Scientist: What surface of the target does the binder cover?

Colleague: The target is an archaeal DUF1922 domain-containing protein. A 65-residue minibinder lays two helices across a helical patch and the neighbouring strands and loops. The structures and outcomes here come from a model, so they are plausible predictions that remain unverified.

Scientist: The target sequence is MSEQRWLVIRCPHCEQCFGHRSLTGRCPHCGQGLPRDSEVVCEVNSAQQLHIEVALANTPEELRGSLREKLERHNRSFEATEEFSPRSLMSYLRKKADENGVIDRVSVLLALQKHQSEISVDDLMERAESEGFALRLDDGHWQFFE

The starting binder is SLKERFAKQLRSFARTGMDTYRQIIRESSSSSSDDDADEIRRRFMRNILSMLAIILEVFEEYVNQ

Structure prediction before any mutation:
Amino acid sequence: MSEQRWLVIRCPHCEQCFGHRSLTGRCPHCGQGLPRDSEVVCEVNSAQQLHIEVALANTPEELRGSLREKLERHNRSFEATEEFSPRSLMSYLRKKADENGVIDRVSVLLALQKHQSEISVDDLMERAESEGFALRLDDGHWQFFE
Amino acid sequence: SLKERFAKQLRSFARTGMDTYRQIIRESSSSSSDDDADEIRRRFMRNILSMLAIILEVFEEYVNQ
Repeated sequence: MSEQRWLVIRCPHCEQCFGHRSLTGRCPHCGQGLPRDSEVVCEVNSAQQLHIEVALANTPEELRGSLREKLERHNRSFEATEEFSPRSLMSYLRKKADENGVIDRVSVLLALQKHQSEISVDDLMERAESEGFALRLDDGHWQFFE
Repeated sequence: SLKERFAKQLRSFARTGMDTYRQIIRESSSSSSDDDADEIRRRFMRNILSMLAIILEVFEEYVNQ
């Protein structure tokens, strides 16, 4: 599993900050090529944190404290109230199923923990059964139909 | 001016969002169905729009003080 590495870069020509994978290419604001010594304001490991840091980097210093607080509160609230769509989580689980389309309890639990979901394994898979996406084989295994 | 700085911030936020979205879609298209791509896009856009609303609220409070 590859890490998502993002940089917050300040363009030396227009001083606008933006997110990019590396110190290559051109500034999306002014179009000029990025020198290798362009300032890296910070480095983050997720797209969500990237957007927070880009917003803060372009915000006047006197407003950064307030904005950071509101964005970080939003981030916590968004993760707590925005569950993965059952469809998106089911697609992920199908990719983790074995070659016969069967997934075990541990694999479902790890997927839920990875996606920071509060729903239990049994509640998730009961919903999948009721919607016709999966069939319970025994206490710890399910068969995907799709 | 302060308004010009805020406008530049909003454009930078939007461009970063679009560039990030394009990267996510490129990485996911090798392994996904259309339904997966739609869900990724929808969740991403909802999050970005919520953050934009927060940024605008902070700017409006500052301008109107």

Each variant is compared with the incumbent, the best design so far. What does F59->Y do, in the binder's second helix?

Colleague: It is predicted to improve binding. The phenylalanine rests against target L63. Tyrosine keeps that contact and adds a hydrogen bond to target T59, so its hydroxyl probably finds a polar partner without sacrificing ring packing. This variant becomes the incumbent.

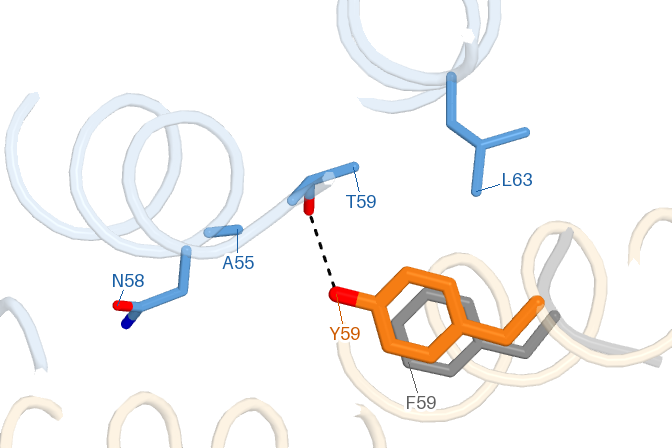
F59->Y near target T59 and L63, with the old side chain gray, the new one orange and target residues blue. These views use one predicted model apiece and draw its polar contacts as dashes; only those that persist from model to model count as bonds in the text.

Scientist: And M51->L, in the same helix?

Colleague: The modelled interaction gets weaker. Methionine reaches target H51, I52, L71 and H74, whereas leucine keeps only L71 and H74, and the binder settles differently. A shorter, branched side chain seems to fill this hollow less well, so methionine stays.

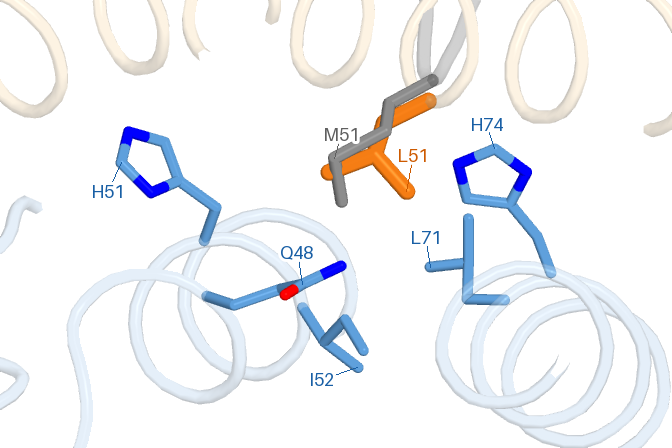
M51->L among target H51, I52, L71 and H74.

Scientist: What about D19->H/I40->E/N47->R, spanning both helices?

Colleague: Together they are predicted to impair binding. H19 gains contact with target H20, while E40 only grazes the target. R47 trades asparagine's hydrogen bonds to target Q48 and H74 for one to N75 and a salt bridge with E79. Binder M51 loses touch with target H74, but the contacts identify no clear culprit.

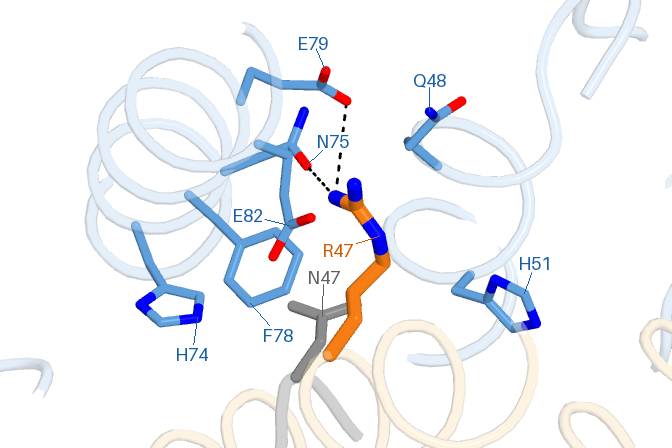
N47->R with target Q48, H74, N75, F78 and E79.

Scientist: How does T16->D/S28->N/N47->R fare?

Colleague: Predicted binding weakens. In the first helix, T16 hydrogen-bonds to the backbone of target G19 and lies against L50 and V54. Aspartate gives these up for F18, and the binder moves, losing backbone hydrogen bonds to target C17 and P28. N28, in the loop, brushes target Q4, and R47 again reaches E79. The disturbed first helix may be the cost, though no substitution is isolated.

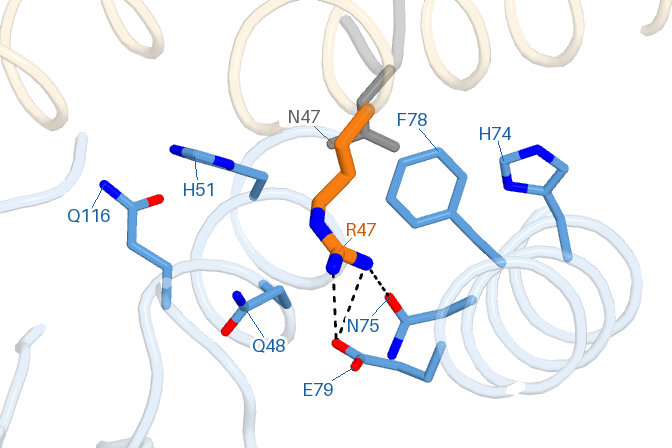
N47->R beside target Q48, N75, F78 and E79.

Scientist: Next is T16->K/E27->R/V58->A.

Colleague: The modelled interaction gets far weaker, and the binder can no longer be placed reliably, so I can only reason from the old contacts. Lysine puts a long, positive side chain near target L50 and V54, arginine replaces the salt-bridge partner of target R21 with a like charge, and alanine shrinks the group covering target L67 and K70. Any of these could contribute.

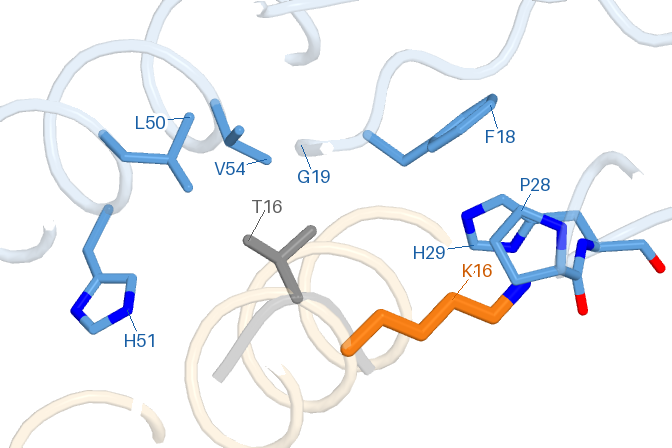
T16->K near target G19, L50 and V54, with the variant laid onto the earlier design's pose.

Scientist: What happens with K8->H/S12->N/E27->L, all in the first helix?

Colleague: This combination is predicted to impair binding. H8 gains a hydrogen bond to target Q16. N12 keeps serine's bonds to target C17 and H29 but drops the one to N58, and L27 touches target Q4 instead of pairing with R21. Binder T16 also loses its bond to target G19. The polar losses may outweigh the gain.

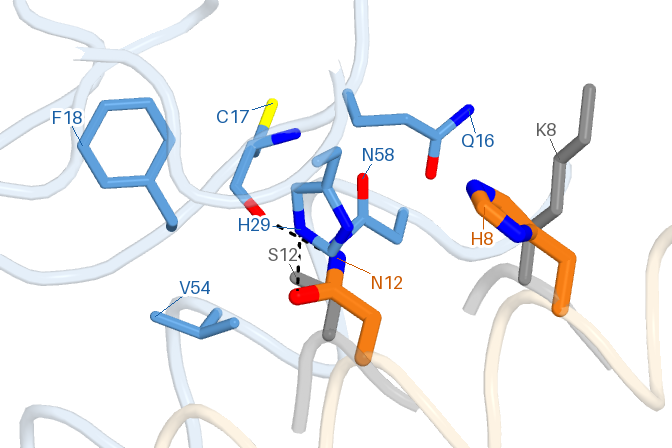
S12->N and K8->H with target Q16, C17, H29 and N58.

Scientist: And K8->A/E57->Q/V58->F?

Colleague: Binding comes out weaker in the model. A8 sits against target Q16, and Q57 loses glutamate's faint contact with target K70. F58 adds target L63 and S66 to valine's L67 and K70, yet binder F6 leaves target P60 and the E27 salt bridge disappears. Perhaps the larger ring is accommodated at the expense of contacts elsewhere.

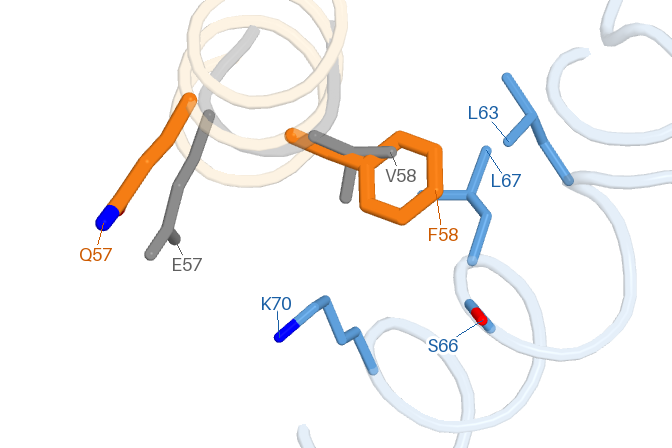
V58->F and E57->Q by target L63, S66, L67 and K70, with the old binder laid onto the new pose.

Scientist: How about R15->Y/T16->E/N47->L?

Colleague: The modelled interaction weakens. R15 contacts target P28 and H29 and hydrogen-bonds to the P28 backbone, while tyrosine makes no lasting contact. E16 keeps the bond to target G19 but swaps L50 and V54 for F18. L47 touches target Q48 and F78, with no polar group to replace asparagine's bonds. Lost hydrogen bonding is a plausible cause.

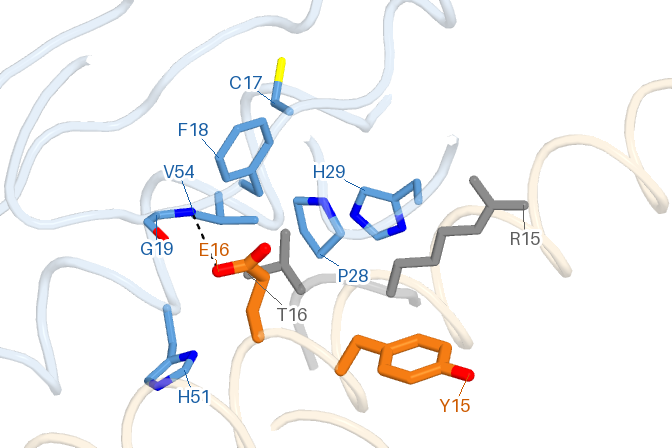
T16->E and R15->Y near target F18, G19, P28, H29 and V54.

Scientist: What does D19->H/T20->V/Q23->I do to the first helix?

Colleague: It is predicted to improve binding, and all three substitutions carry forward. D19 has no stable partner, whereas histidine hydrogen-bonds to target H20 and the G19 backbone and leans on P28. V20 gives up threonine's bond to target H51 but nestles among W6, G19, L50 and H51. I23 replaces a polar side chain against target W6, and binder I24 joins it. Nonpolar cover probably suits that tryptophan, although the credit belongs to the set.

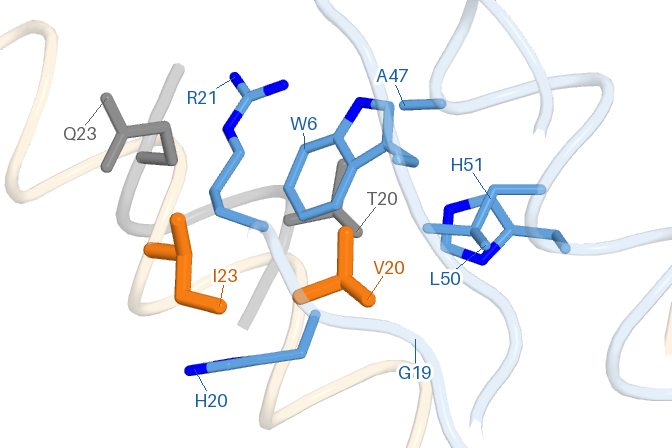
T20->V and Q23->I with target W6, G19, L50 and H51.

Scientist: And N47->R alone, on this incumbent?

Colleague: Predicted binding is essentially unchanged. Arginine keeps contact with target F78 and exchanges hydrogen bonds to Q48 and H74 for one to N75. Binder S50 picks up target H74 as M51 lets go. It looks like an even trade, and the incumbent stays.

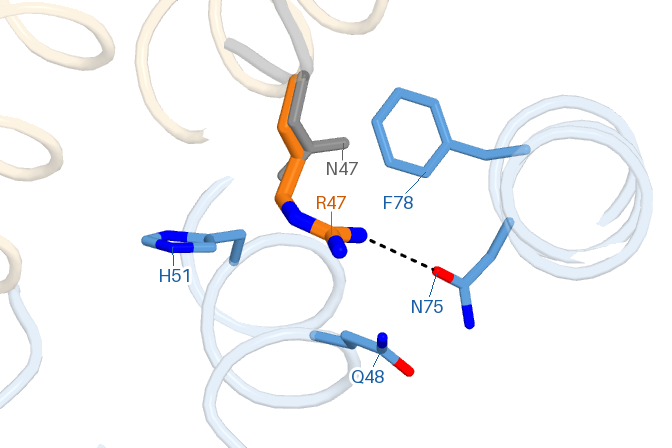
N47->R near target Q48, N75 and F78, with the old binder laid onto the new pose.

Scientist: What about S31->V, in the connecting loop?

Colleague: It is predicted to impair binding. Neither side chain consistently touches the target, so the contacts don't explain this. Valine might suit a flexible, exposed loop less well than serine.

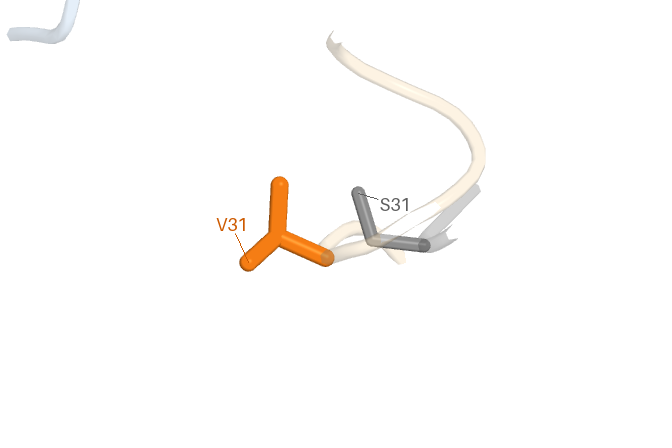
S31->V, with no target residue close enough to be drawn.

Scientist: How does T16->D/G17->A/N47->R turn out?

Colleague: The modelled interaction gets stronger, giving a new incumbent. D16 keeps threonine's present contacts with target F18 and V54 and adds a hydrogen bond to the G19 backbone. A17, like glycine, only skims target H51, but may steady the first helix. R47 bonds to target N75, and both it and binder R43 form salt bridges with E79. D16 and R47 also appear together in an earlier variant with weaker predicted binding, so their value seems to depend on the surrounding residues.

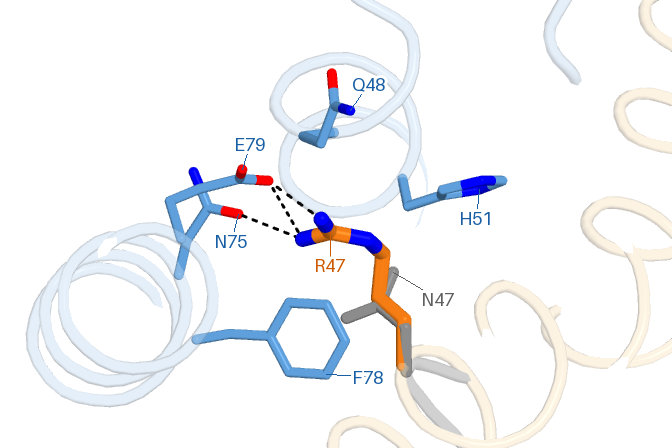
N47->R with target Q48, N75, F78 and E79, the old binder laid onto the new pose.

Scientist: What comes of S12->T/R47->N/S50->G?

Colleague: Predicted binding holds about level. T12 keeps serine's hydrogen bond to target Q16 and also touches N58. N47 regains its bonds to target Q48 and H74, while the salt bridges to E79 vanish and G50 loses serine's bond to H74. These changes may offset one another, suggesting that the arginine is not essential. The incumbent remains.

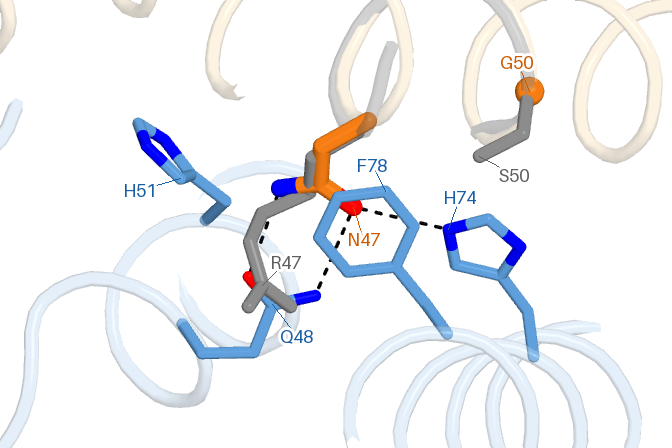
R47->N and S50->G near target Q48, H74 and F78, with the old binder laid onto the new pose.

Scientist: And S12->Y by itself?

Colleague: It makes no appreciable difference to predicted binding and isn't kept. Tyrosine lies against target Q16 and H29 in place of serine's hydrogen bond to Q16, and binder Q9 switches its bond from target N58 to Q16. There appears to be room for a ring, but no reward.

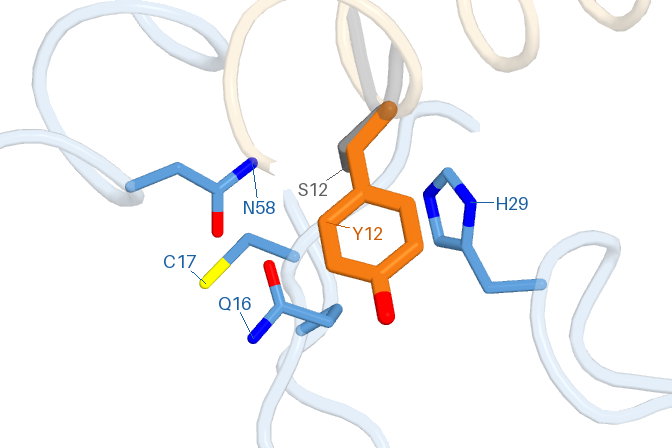
S12->Y beside target Q16, H29 and N58.

Scientist: What about R5->G/R15->Y/R46->D?

Colleague: The model predicts weaker binding. G5 loses a marginal contact with target P60, and Y15 loses arginine's hydrogen bond to target H29. D46 still touches target F78, but binder R43 disengages from F78 and E79. An added negative charge may be unwelcome near that acidic stretch, and glycine may loosen the first helix, but these effects can't be separated.

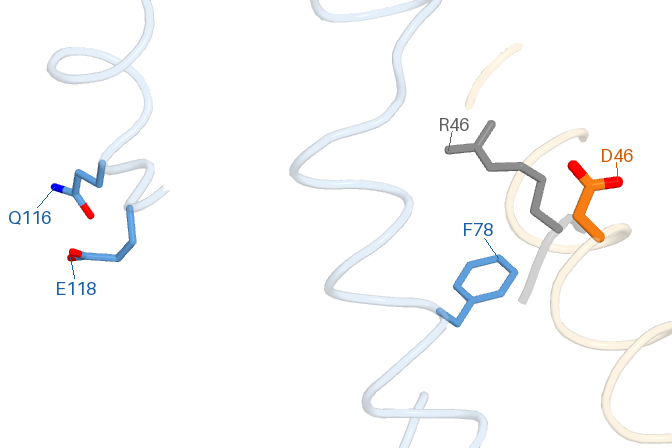
R46->D with target F78, Q116 and E118.

Scientist: And S12->L?

Colleague: The modelled interaction stays much the same. Leucine replaces the hydrogen bond to target Q16 with nonpolar contact against Q16 and H29, and binder Q9 loses its bond to target N58. Packing seems to compensate without adding anything, so serine remains.

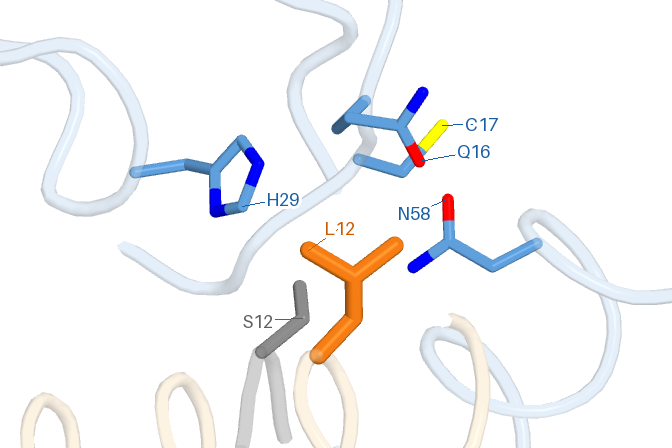
S12->L near target Q16, H29 and N58.

Scientist: Which design is best overall?

Colleague: The one carrying T16->D/G17->A/D19->H/T20->V/Q23->I/N47->R/F59->Y. It is predicted to bind far better than the start, with a confidently modelled interface.

Its sequence is SLKERFAKQLRSFARDAMHVYRIIIRESSSSSSDDDADEIRRRFMRRILSMLAIILEVYEEYVNQ

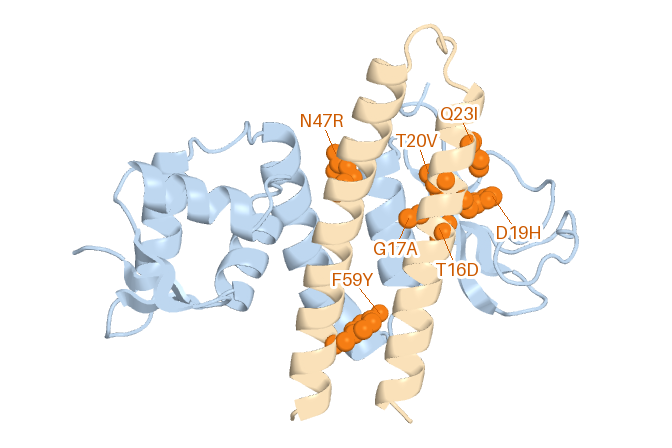
The whole final complex, with the target pale blue, the binder pale orange and side chains that differ from the start as orange spheres.

Scientist: So what does this target want from a binder?

Colleague: The predictions favor a nonpolar centre with polar partners around it. On the binder's second helix, that means flexible M51 reaching target H51, I52 and L71, I54 and V58 along target L67 to H74, and Y59 offering a ring to target L63 and a hydroxyl to T59. On the first, F13 covers target H51 and A55, and V20, I23 and I24 cover W6.

Around these, they favor hydrogen bonds from binder D16 and H19 to the target's G19 backbone, R15 beside target H29, and acidic E27 and E61 opposite target R21 and K70. Much of this rests on grouped substitutions or unchanged residues. Binder position 12 accepts serine, tyrosine or leucine, and position 47 asparagine or arginine.

The predictions argue against leucine at binder position 51 and valine at loop position 31. More tentatively, since these occur only in combinations, they disfavor lysine at 16, tyrosine at 15, aspartate at 46, and replacing E27 or V58.